# Reshaping a nanobody against an archaeal DUF4298 protein

The surface covered by this nanobody was a helical face of a DUF4298 domain-containing protein from a Methanophagales archaeon. It offered tyrosines, a tryptophan, methionines and small alanines, interspersed with charged residues. All structures and outcomes described here are a structural model's predictions, unverified by experiment.

Target sequence: MAVDYANALMEYIKSEKDAKRLRVIELGVRKMLEHELIEIEEKCEKYKKSEERFISKYNMDFNEFERGFKEGEFPEDSDMDYVEWYAMHDAYDYWKKKYAILEGVLR

Starting nanobody: EVQLVESGGGLVQAGGSLRLSCAASGSIYGVNLMGWYRQAPGKQRVVVASITTEGKPLYSNSVKGRFTISRDNAKNTVYLQMNSLKPEDTAVYYCWLLNYDFDDYWGQGTQVTVSS

Numbering runs sequentially along each chain rather than following an antibody scheme. Each mutant was made from, and compared with, the current lead, which at first was the starting nanobody.

## 1. N32E

The binder's CDR1 residue Asn32 lay against target Ala87 and hydrogen-bonded to its backbone. With glutamate there, predicted affinity was far lower. No reliable binding pose emerged, but a negative charge probably sat badly between the target's alanines and its acidic Asp90.

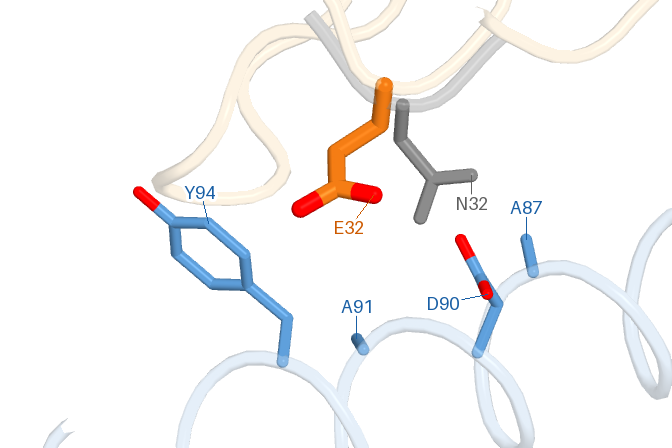
N32E laid onto the earlier design's pose, with the old side chain gray, the new one orange, and target Ala87, Asp90, Ala91 and Tyr94 blue. Dashes in these pictures mark polar contacts in a single prediction; only those that persist from model to model count as bonds in the text.

## 2. F102M

In CDR3, Phe102 rested on target Tyr47, Ala87, Met88 and Ala91. Methionine improved the modelled interface, and this mutant became the current lead. Met102 kept all those partners except Ala91, while binder Asn32 and Tyr100 loosened their contacts. These losses do not explain the gain, though a flexible chain may fit the hydrophobic patch better than a rigid ring.

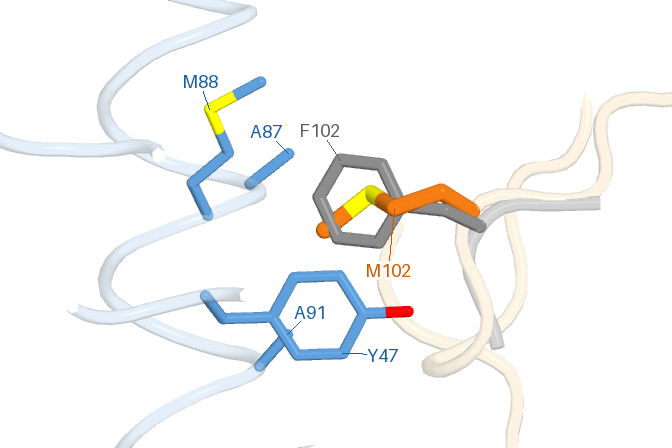
F102M with target Tyr47, Ala87, Met88 and Ala91.

## 3. L58K

Leu58, in CDR2, leaned on the target's Tyr82 and Tyr86. The lysine mutant was predicted to bind much more weakly. Lys58 reached only Tyr82, and binder Lys56 also lost Tyr86. A charge was probably a poor substitute for hydrocarbon against these rings.

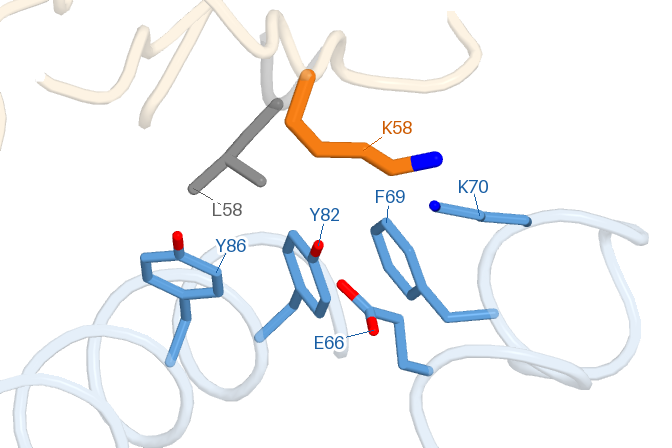
L58K with target Glu66, Phe69, Lys70, Tyr82 and Tyr86.

## 4. N32P

Proline replaced Asn32, which still hydrogen-bonded to the backbone of target Ala87. This was predicted to be strongly deleterious, and the complex could not be modelled with confidence. Proline restricts the backbone and may have distorted CDR1.

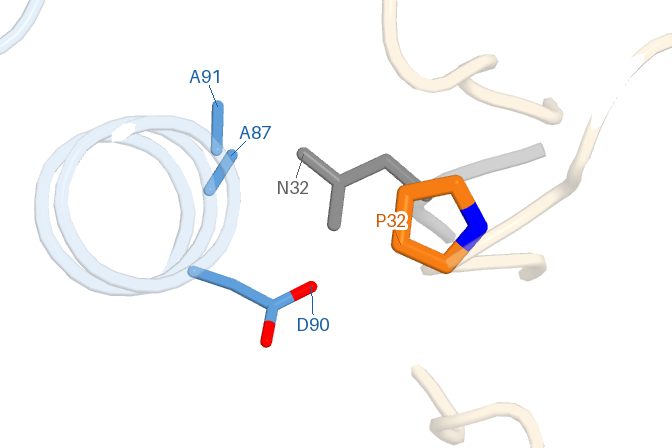
N32P near target Ala87, Asp90 and Ala91.

## 5. L33D

The neighbouring CDR1 residue, Leu33, contacted target Tyr86 and Ala87. With aspartate, the modelled interface deteriorated. Asp33 only grazed Ala87, and the binder lost both Asn32's hydrogen bond and Lys56's salt bridge to target Glu66, despite gaining contacts elsewhere. A short, charged side chain seemed unable to cover this nonpolar spot.

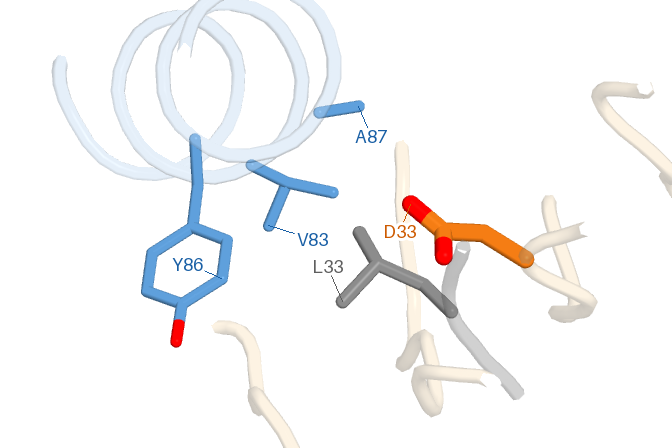
L33D with target Val83, Tyr86 and Ala87.

## 6. Y100L

Tyr100 of CDR3 stretched across target Asp90, Ala91, Tyr94 and Trp95, its backbone hydrogen-bonding to Trp95. Leucine made predicted affinity much lower. Leu100 retained the aromatic partners but lost Asp90 and Ala91, and its backbone bonded to target Tyr47 instead. Its branched shape probably could not span the site.

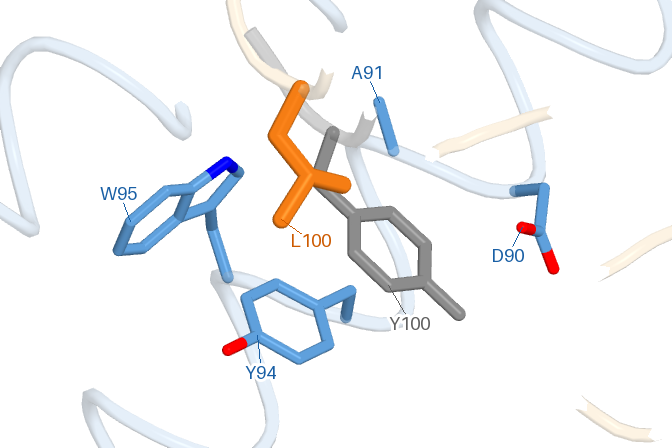
Y100L with target Asp90, Ala91, Tyr94 and Trp95.

## 7. S50R

Ser50, in CDR2, made only glancing contact with target Val83. Arginine was predicted to be deleterious. Although Arg50 pressed against Val83, binder Lys56 and Leu58 both lost target Tyr86, and the salt bridge to Glu66 broke. The larger residue apparently displaced useful neighbours.

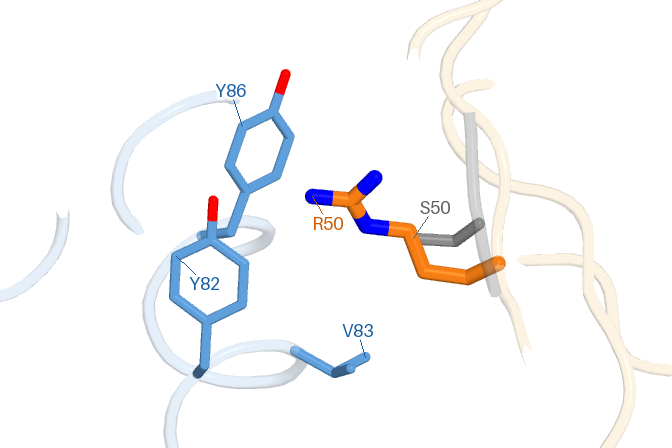
S50R with target Tyr82, Val83 and Tyr86.

## 8. D101Q

Asp101 in CDR3 formed a salt bridge with target Lys43 and a backbone hydrogen bond to Tyr47. Glutamine was predicted to be neutral, so the current lead stayed. Gln101 kept the backbone bond and met target Trp95, while binder Tyr100 regained a hydrogen bond to Asp90. The salt bridge thus appeared replaceable.

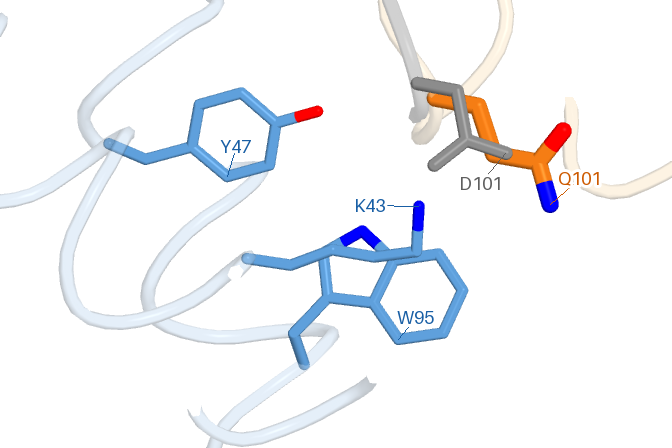
D101Q with target Lys43, Tyr47 and Trp95.

## 9. L58W

Tryptophan took the place of Leu58 against target Tyr82 and Tyr86. The mutant was predicted to bind more weakly. Trp58 touched Phe69, Asp79, Tyr82 and Val83, but left Tyr86, and binder Lys56 lost both Tyr86 and its salt bridge. Wider contact seemingly could not make up for disturbing that arrangement.

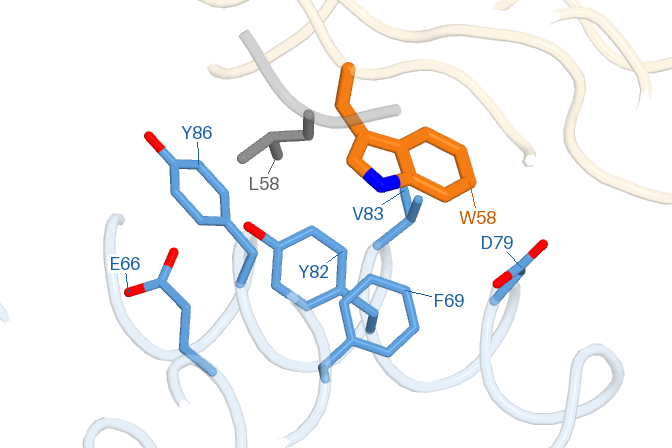
L58W with target Glu66, Phe69, Asp79, Tyr82, Val83 and Tyr86.

## 10. L33M

Leu33, lying on target Tyr86 and Ala87, was exchanged for methionine. Predicted affinity was essentially unchanged, and leucine was kept. Met33 held the same partners, suggesting that a hydrophobic side chain of about this size was sufficient.

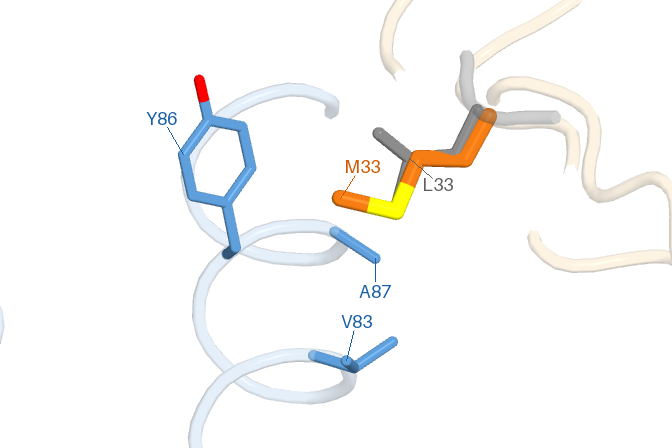
L33M with target Val83, Tyr86 and Ala87.

## 11. Y100M

Methionine replaced Tyr100 over target Asp90, Ala91, Tyr94 and Trp95. The modelled interface was about as good as before, and the replacement was not carried forward. Unlike leucine, Met100 preserved all these contacts and the backbone bond to Trp95. Reach therefore seemed to matter more than aromaticity.

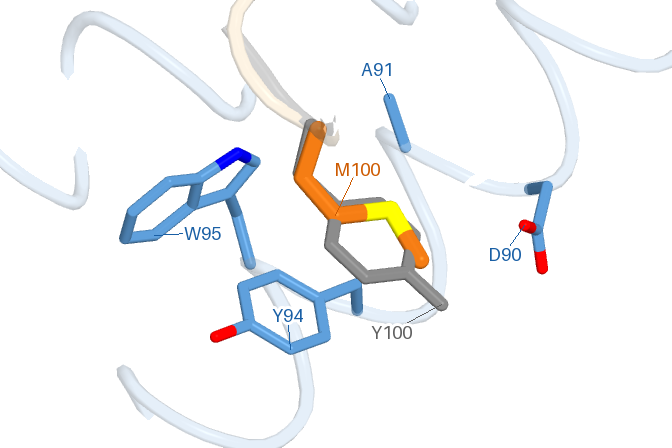
Y100M with target Asp90, Ala91, Tyr94 and Trp95.

## 12. Y100S

The same tyrosine, spanning the target from Asp90 to Trp95, was changed to serine. Predicted affinity fell sharply, leaving no trustworthy pose. Serine was presumably much too short to cover the surface that tyrosine and methionine had both reached.

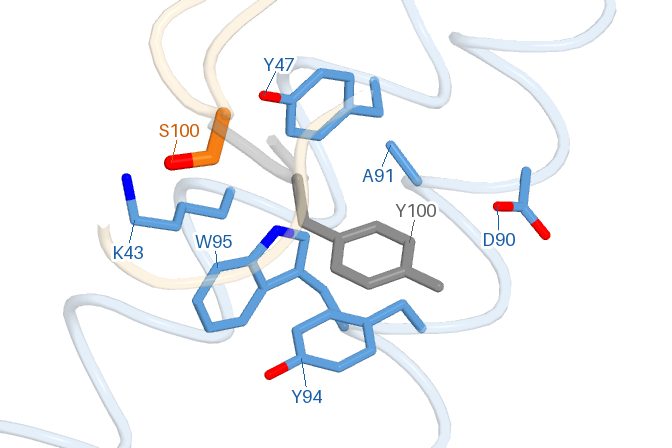
Y100S near target Lys43, Tyr47, Asp90, Ala91, Tyr94 and Trp95.

## 13. L58V

Valine shortened the Leu58 side chain that bridged target Tyr82 and Tyr86. The modelled interface deteriorated. Val58 contacted Phe69 and Tyr82 but missed Tyr86, so hydrophobicity without the right shape appeared insufficient.

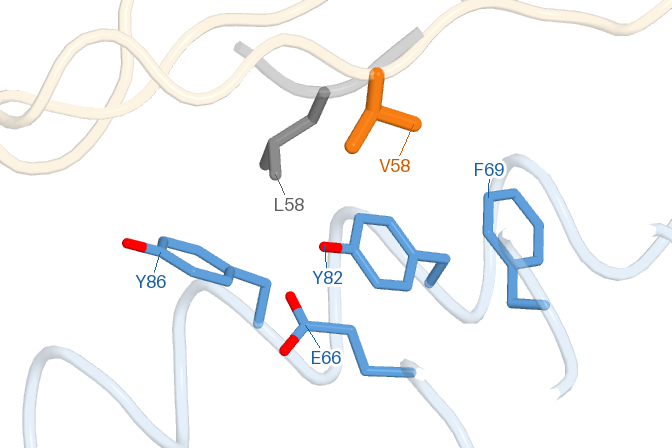
L58V with target Glu66, Phe69, Tyr82 and Tyr86.

## 14. D101F

Phenylalanine replaced Asp101, the salt-bridge partner of target Lys43. Weaker binding was predicted. Phe101 lay against Lys43 and Trp95 and kept the backbone bond to Tyr47. Since glutamine had been tolerated, the likely problem was a bulky, nonpolar ring beside the lysine, rather than the lost charge alone.

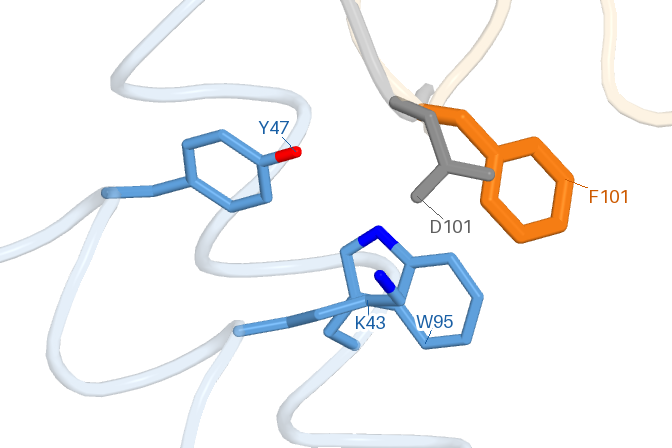
D101F with target Lys43, Tyr47 and Trp95.

## 15. L58T

Threonine was substituted for Leu58 at target Tyr82 and Tyr86. Predicted affinity was lower. Like valine, Thr58 touched Phe69 and Tyr82 without reaching Tyr86, which binder Lys56 lost too. Leaving that ring uncovered was again a plausible cause.

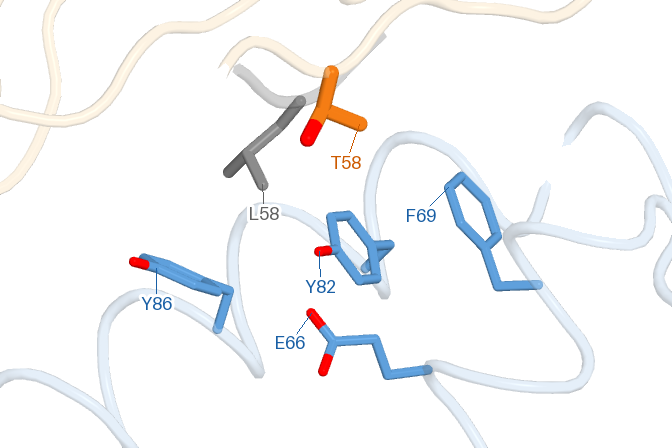
L58T with target Glu66, Phe69, Tyr82 and Tyr86.

## 16. N32L

Asn32, hydrogen-bonded to the backbone of target Ala87, was changed to leucine. This mutant was predicted to bind more tightly and became the current lead, now carrying N32L/F102M. Leu32 nestled against Tyr86, Ala87 and Ala91, although binder Leu33 lost Ala87. Binder Asn61 and Tyr100 gained hydrogen bonds to the target's Phe69 backbone and Asp90, respectively. Covering the nonpolar patch was probably worth more than the asparagine's bond.

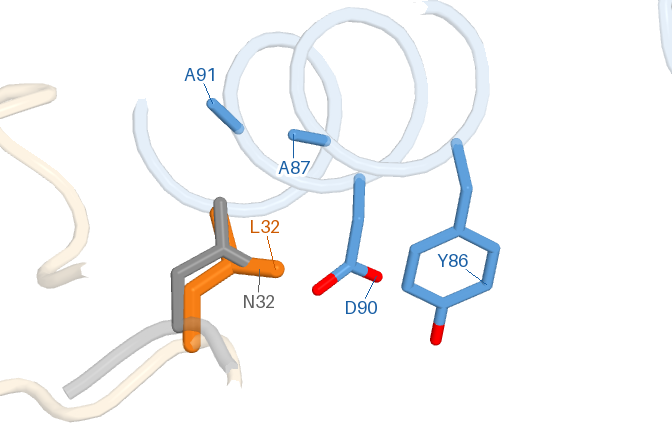
N32L with target Tyr86, Ala87, Asp90 and Ala91.

## 17. L58D

Aspartate replaced Leu58, which still rested on target Tyr82 and Tyr86. The replacement was predicted to be severely deleterious, and the binder's placement became uncertain. Aspartate is both short and charged, probably combining the drawbacks seen with valine and lysine.

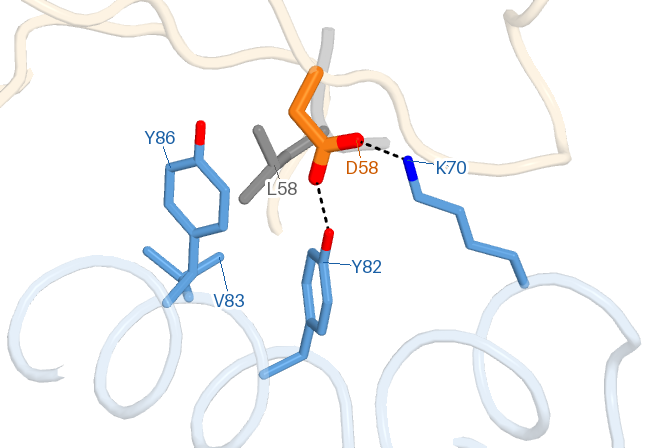
L58D near target Lys70, Tyr82, Val83 and Tyr86.

## 18. L32M

The newly installed Leu32, against target Tyr86, Ala87 and Ala91, was changed to methionine. Predicted affinity hardly moved, so leucine remained. Met32 touched the same residues, consistent with a site that accepts either hydrophobic shape.

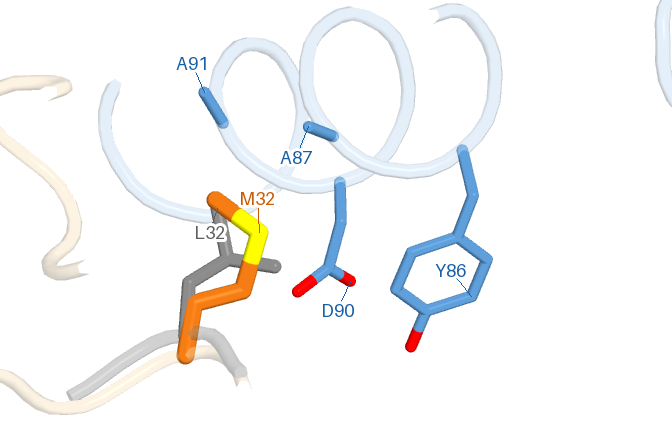
L32M with target Tyr86, Ala87, Asp90 and Ala91.

## The resulting design

The best design was N32L/F102M. Its interface was modelled with confidence, and it was predicted to bind far more tightly than the starting nanobody.

Final sequence: EVQLVESGGGLVQAGGSLRLSCAASGSIYGVLLMGWYRQAPGKQRVVVASITTEGKPLYSNSVKGRFTISRDNAKNTVYLQMNSLKPEDTAVYYCWLLNYDMDDYWGQGTQVTVSS

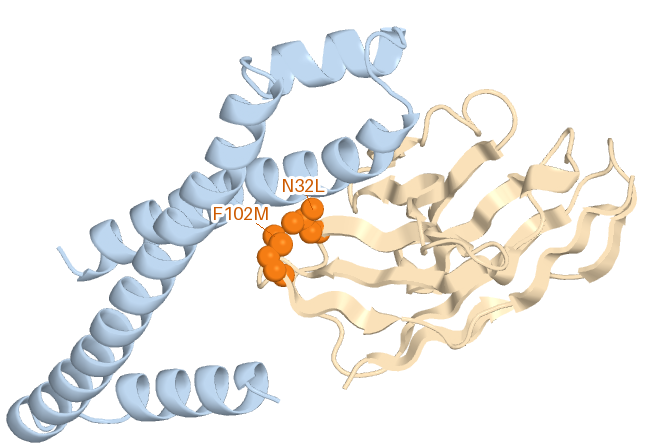
The final complex, with the target pale blue, the binder pale orange and the side chains changed by N32L/F102M as orange spheres.

## What this target wants from a binder

The predictions favored well-fitted hydrophobic side chains over the target's Tyr86, Ala87, Met88 and Ala91. That meant leucine or methionine at binder positions 32 and 33, and methionine rather than phenylalanine at 102. Position 58 did best with leucine, the only residue tried there that was seen to bridge target Tyr82 and Tyr86. Position 100 favored tyrosine or methionine, which reached across Asp90, Ala91, Tyr94 and Trp95, while 101 accepted polar aspartate or glutamine beside Lys43.

The binder's Lys56 salt bridge to target Glu66 and its framework contacts around Asp79, Met80 and Val83 persisted in the final design, though those binder residues were never varied.

The predictions disfavored acidic residues at binder positions 32 and 33, either charge at 58, proline at 32, leucine or serine at 100, and bulky replacements at 50, 58 and 101. Added contacts did not help when they came at the expense of covering target Tyr86.